User: The target is ClpS, the ATP-dependent Clp protease adapter protein from Actinomycetes.

Target sequence: MTAAPQTVPVDKPDIDEASEFARPWVTIVHNDPVNLMSYVTWVFQQLFGYSRDKAELLMLDVHQKGRAVVSAGARERMEHDATRLHSYGLWATVDRQ

Starting minibinder: MTREEKLKRAEELLKKRDKEGMVELLRETAKEDKKFADELDFGFIQELSKQLPLEEFKEAMIEMFGKQ

Predicted complex (target, then binder):
């Protein structure tokens, strides 16, 4: 059962080969001076399940560097992450790394 | 003010959607506790999130501090 997942690659689009040189998509949270630092930290934990230490580091990047990459992966997942962040009142965008 | 008094006050401020009062309370709390000198009081927010239903807490925080 732990044999390599050598299922017939009918579910795997060939476009994935081209993406070996592609950069992953990312969700970026931007600094918004009206948001509380502790609230931002809490949101990162709620949405992404990060430890407090990691969520706090990301929040500090937002405050000190103006932005932070908060997740990375397939475009559709990053767009979903941005939508969730917007629902908590944070300013988020999706970009190609 | 004691920590308990601050939490009760913060709950009242959230229910009123009083952004300025909440910011002032959090700033005064950070001044009293140098561990939170960078204006961060995560434990305070975490306790407040438990005192209200999640959606009510989110709505209050968004209305007070979220996108305009």
């Amino acid at each position: 059962m732990t044999a390599a997942p050598q299922t017939v690659p009918v579910d795997k689009p060939d476009i994935d080969e081209a993406s070996e040189f592609a950069r992953p998509w990312v969700t970026i949270v931007h600094n918004d001076p009206v948001n509380l630092m502790s609230y931002v930290t809490w949101v990162f934990q709620q949405l992404f399940g990060y430890s407090r230490d990691k969520a706090e580091l990301l929040m500090l990047d937002v405050h000190q560097k103006g932005r932070a990459v908060v997740s990375a992966g397939a475009r559709e997942r990053m767009e979903h992450d941005a939508t969730r962040l917007h629902s908590y009142g944070l300013w988020a965008t999706v970009d190609r790394q | 003010m004691t920590r308990e008094e601050k939490l009760k006050r913060a709950e009242e401020l959230l229910k009123k959607r009083d952004k300025e009062g909440m910011v002032e309370l959090l700033r005064e709390t950070a001044k009293e506790d140098k561990k939170f000198a960078d204006e961060l009081d995560f434990g305070f927010i975490q306790e407040l999130s438990k005192q209200l239903p999640l959606e009510e807490f989110k709505e209050a925080m968004i209305e007070m501090f979220g996108k305009q």

Advisor: Every structure and binding verdict here comes from prediction, not measurement.

User: The first trial is I45Y+K58L. Binder I45 rests on target S38 and W42, and binder K58 on target Y88. Should I expect these swaps to leave binding intact, or change it?

Advisor: Change it, for the worse, according to the prediction. The variant has no reliable placement on the target. Tyrosine may be too bulky at 45, but neither swap can be blamed alone. The starting design remains the reference, the best so far and the basis for the next trial.

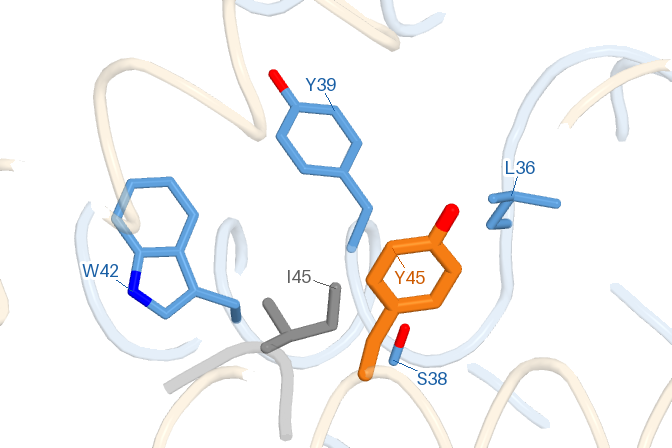
I45Y beside target L36, S38, Y39 and W42, with the old side chain gray, the new one orange and target residues blue. In every panel, a dashed line is a polar contact in that particular model; the discussion ignores those that don't recur across predictions.

User: Binder F36 has no steady target contact, while I62 touches target Y88. Does F36M+I62E compromise recognition?

Advisor: Yes, predicted recognition is compromised, and the binding geometry is uncertain. A negative charge may suit the surface around target Y88 poorly, though F36M could also disturb the binder's fold. Both swaps are dropped.

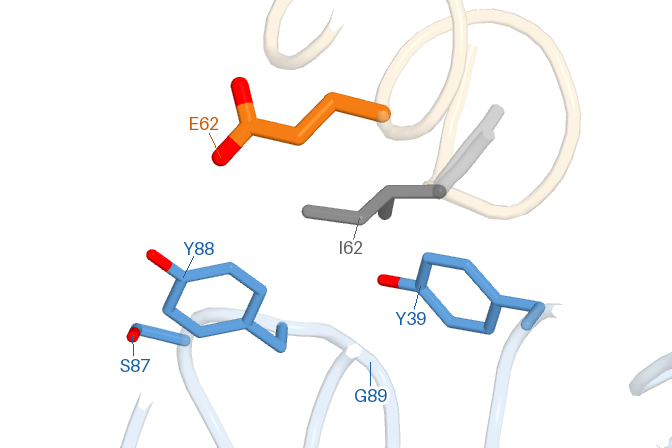
I62E beside target Y39, S87, Y88 and G89.

User: In binder helix 3, D38 makes no lasting contact, and F42 lies against target T41, W42 and R52. What verdict would you give D38I+F42T?

Advisor: Unfavourable; predicted binding goes down, with no dependable new contacts. Threonine probably cannot cover the surface that the phenyl ring does, although D38I may contribute. The reference stands.

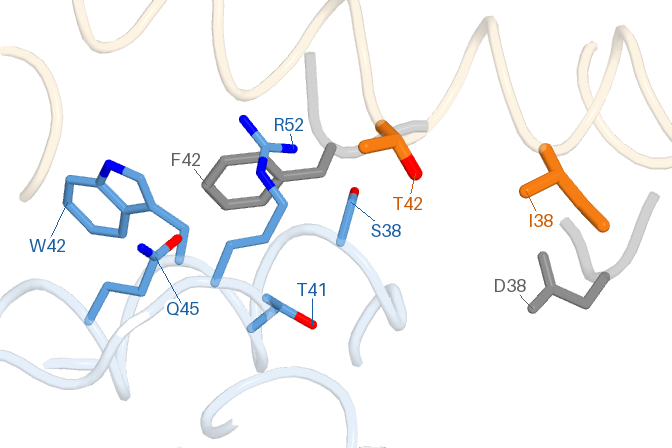
D38I+F42T beside target S38, T41, W42, Q45 and R52.

User: Binder G43, also in helix 3, has no stable partner on the target. Does G43F leave binding intact?

Advisor: No, it impairs predicted binding and is set aside. The complex is poorly defined, and the contacts don't explain the loss.

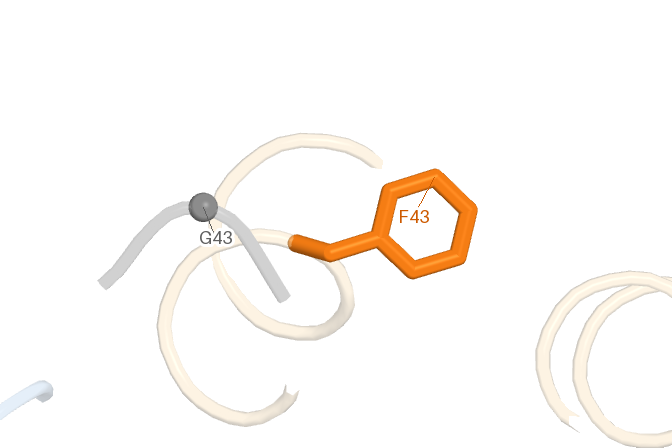
G43F, with no target residue close enough to draw.

User: M61, in binder helix 4, leans on target Y39. Tell me if M61F compromises binding.

Advisor: Yes, modelled binding is compromised, and the binder's placement is doubtful. Flexible methionine may fit against the tyrosine in a way that a rigid ring cannot. M61 stays.

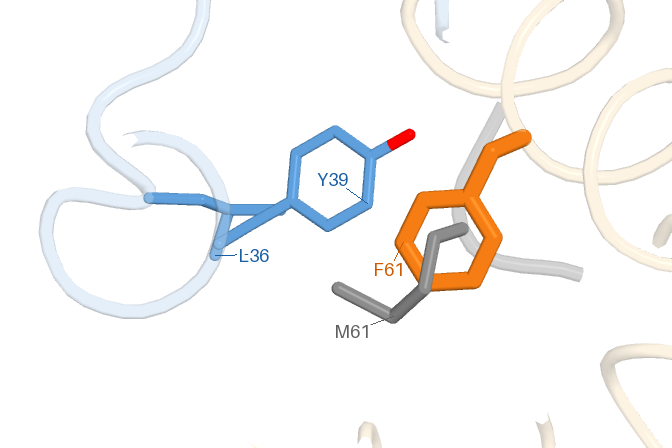
M61F beside target L36 and Y39.

User: Binder K58 touches target Y88, and binder F65 touches target L36. Should I expect K58W+F65S to preserve binding, or change it?

Advisor: Expect a change for the worse, with no convincing bound arrangement. Tryptophan might crowd target Y88, or serine might leave target L36 uncovered; this trial cannot separate the two. Neither is kept.

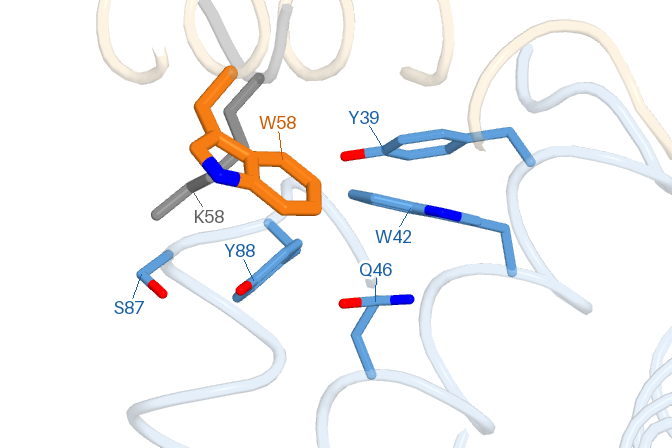
K58W laid onto the earlier design's pose, beside target Y39, W42, Q46, S87 and Y88.

User: Does K58H alone, replacing that same lysine against target Y88, compromise recognition?

Advisor: Yes, computed recognition suffers, so lysine stays. The new contacts are unresolved, but a polar ring may be a poor substitute for the hydrocarbon stretch of lysine.

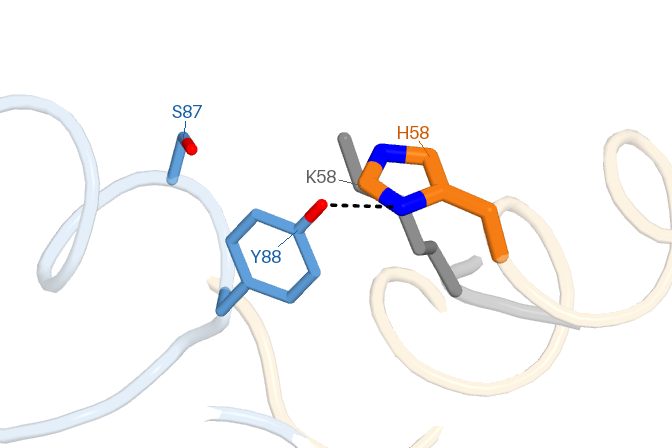
K58H beside target S87 and Y88.

User: D41, in binder helix 3, only grazes target S38. What is your verdict on D41H?

Advisor: Unfavourable; binding is predicted to fall, and no trustworthy geometry emerges. A small hydrogen-bond acceptor may suit that serine better than a larger ring, though so faint a contact is thin evidence. D41 is retained.

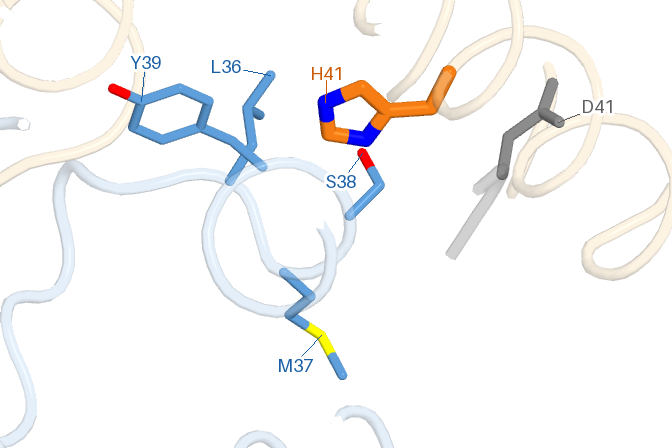
D41H laid onto the earlier design's pose, beside target L36, M37, S38 and Y39.

User: Farther along that helix, binder S49 sits against target W42. Does S49V leave binding intact?

Advisor: No, it weakens modelled binding and leaves the interface uncertain. Valine adds a branch and removes a hydroxyl, either of which could matter beside the tryptophan. The reference is still the starting design.

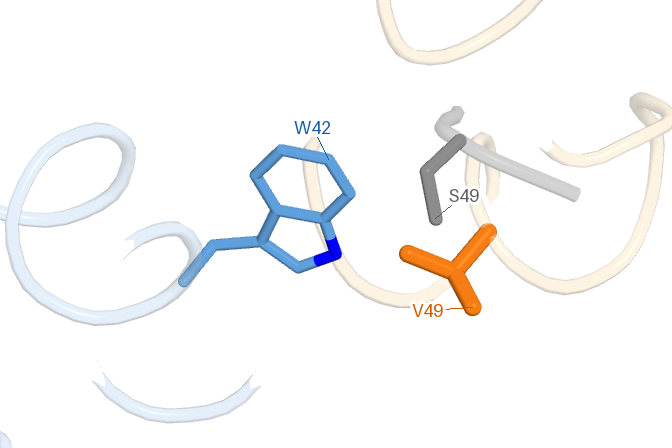
S49V beside target W42.

User: In binder helix 4, I62 contacts target Y88 and F65 contacts target L36. Tell me if I62K+F65K compromises binding.

Advisor: It doesn't; it strengthens predicted binding, and this variant becomes the reference. Binder K62 hydrogen-bonds to the backbone of target S87. Binder K65 lies along target V34 and N35 and hydrogen-bonds to the backbone of target G89. Lysine plausibly suits this area because its long chain can pack while its amine reaches exposed carbonyls. The credit belongs to the pair.

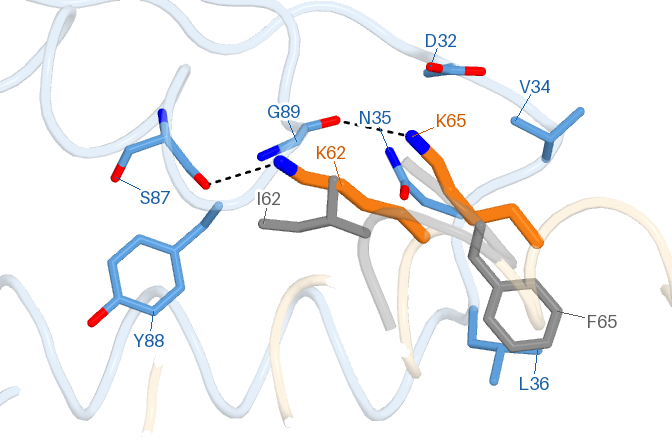
I62K+F65K beside target D32, V34, N35, L36, S87, Y88 and G89.

User: G66, in binder helix 4, makes no consistent target contact. Should I expect G66A to leave binding intact, or change it?

Advisor: Change it, greatly for the better in the prediction, so G66A joins the reference. A66 has no steady target contact either. However, binder K65 gains packing against target L36, while binder K58 loses its packing and a hydrogen bond with target S87. Alanine favours helices much more than glycine does, so it probably steadies the segment that presents K65.

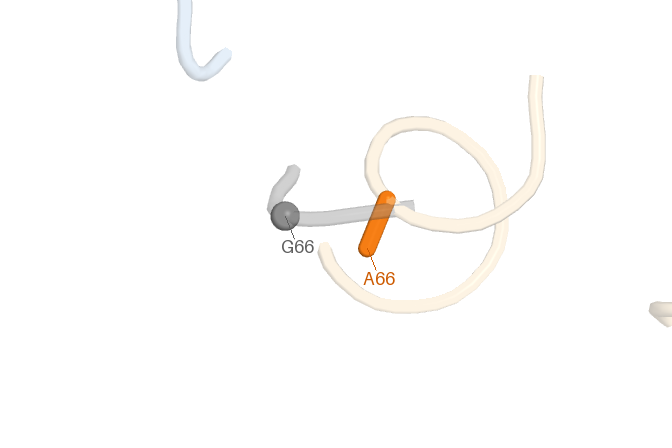
G66A, with no target residue near enough to show.

User: Binder K58 now touches target Y88 and has a hydrogen bond to the backbone of target S87. Does K58V compromise recognition?

Advisor: No, predicted recognition improves, and K58V is carried forward. V58 keeps the contact with target Y88 without that hydrogen bond. In helix 3, binder F42 gains contact with target S38, and binder I45 with target Y39. Binder Q46 forms a hydrogen bond to target W42 as binder S49 loses its own.

Compact, nonpolar valine may let the helices settle more snugly. The histidine, leucine and tryptophan tried here are all larger, though they appear in a different background, and the latter two alongside other swaps.

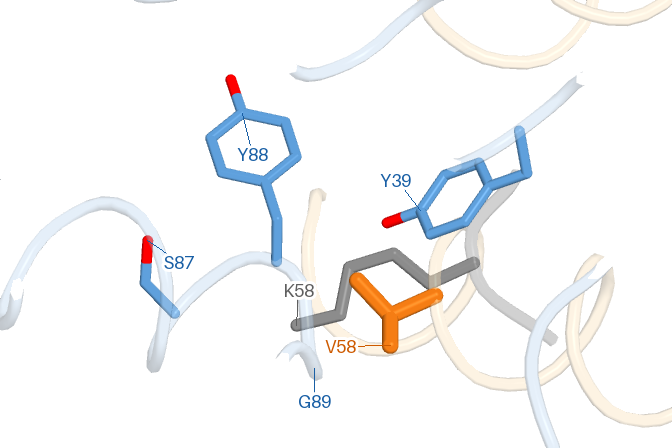
K58V beside target Y39, S87, Y88 and G89.

User: Binder I45 nestles among target S38, Y39 and W42, and binder K65 runs along target V34, N35 and L36. What verdict would you give I45Q+K65F?

Advisor: Strongly unfavourable; computed binding drops sharply, and the binder cannot be placed with confidence. A polar side chain at 45 or the loss of lysine at 65 could be responsible. The reference is unchanged.

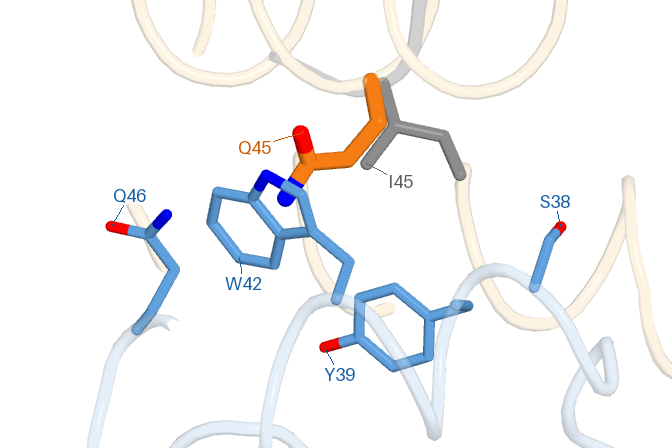
I45Q laid onto the earlier design's pose, beside target S38, Y39, W42 and Q46.

User: Does I45Q by itself, at that same spot among target S38, Y39 and W42, leave binding intact?

Advisor: No, it severely impairs predicted binding, again without a credible bound structure. I45Q is thus enough for a large loss, leaving the effect of K65F unknown. With tyrosine also faring poorly in a pair, this site seems to prefer a moderately sized aliphatic side chain. I45 stays.

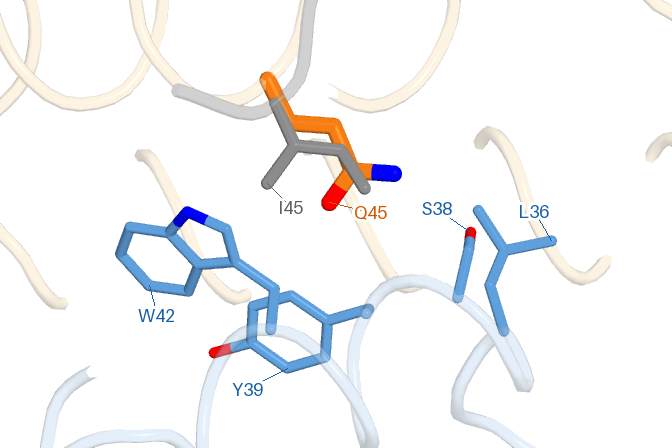
I45Q laid onto the earlier design's pose, beside target L36, S38, Y39 and W42.

User: Q68, in the binder's terminal loop, rests on target L36. Tell me if Q68A compromises binding.

Advisor: No, modelled binding is about the same. A68 only brushes target L36, suggesting that the glutamine's contact adds little. The reference keeps Q68.

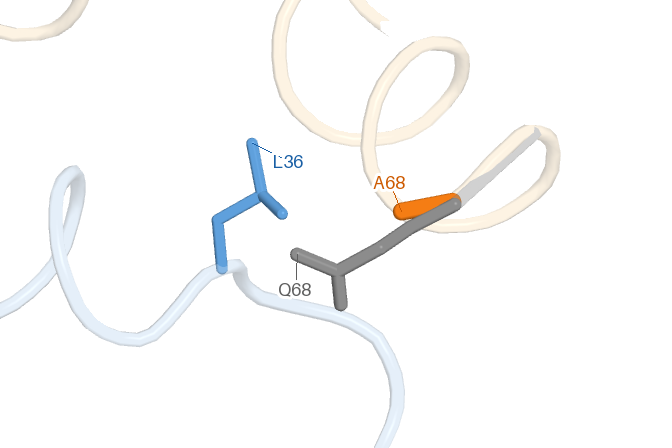
Q68A beside target L36.

User: F57, in binder helix 4, presses against target Y39 and W42. Should I expect F57W to leave binding intact, or change it?

Advisor: Expect a large change for the worse, so F57 stays. The prediction gives no dependable view of the new contacts. Tryptophan is still aromatic, but its double ring is probably too large for the space beside those target residues.

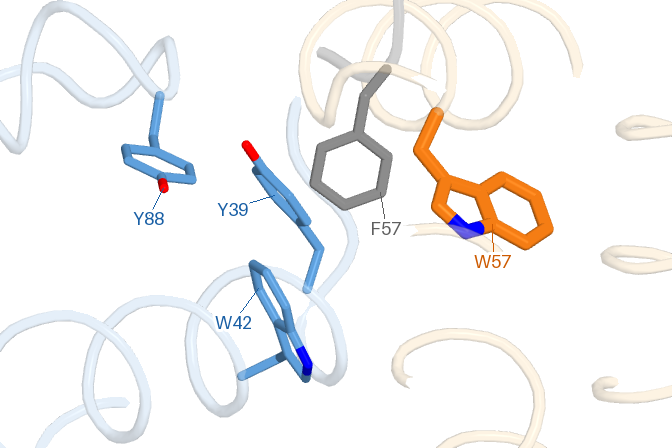
F57W laid onto the earlier design's pose, beside target Y39, W42 and Y88.

User: Which design is best overall, and what does this target want from a binder?

Advisor: The best carries K58V+I62K+F65K+G66A. It is predicted to bind far better than the starting design, with a confidently modelled interface.

Final sequence: MTREEKLKRAEELLKKRDKEGMVELLRETAKEDKKFADELDFGFIQELSKQLPLEEFVEAMKEMKAKQ

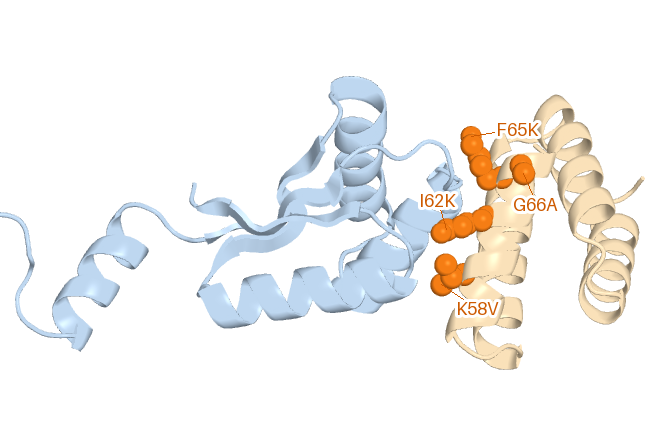
The whole final complex, with the target pale blue, the binder pale orange and the side chains that differ from the start as orange spheres.

The predictions favour a closely fitted hydrophobic face on binder helices 3 and 4. Binder F42, I45, F57 and M61 together cover the patch around target Y39 and W42, with phenyl rings at 42 and 57, a branched aliphatic chain at 45 and a flexible one at 61. Binder L54 and the compact V58 meet target Y88.

Around that core, the predictions favour polar side chains. Binder D41 hydrogen-bonds to target S38, and binder Q46 to target W42, which the binder's small S49 also touches. Lysines at binder 62 and 65 are favoured as a pair. In the final model both touch target V34, and K65 extends along target N35 and L36; their earlier backbone hydrogen bonds no longer appear. At binder 66, alanine is strongly preferred to glycine, probably for helix stability.

The predictions argue most strongly against glutamine at binder 45 and tryptophan at 57. They also disfavour histidine at 41 or 58, phenylalanine at 43 or 61, and valine at 49. Threonine at 42, tyrosine at 45, glutamate at 62 and serine at 65 are suspect, but only on the evidence of paired swaps.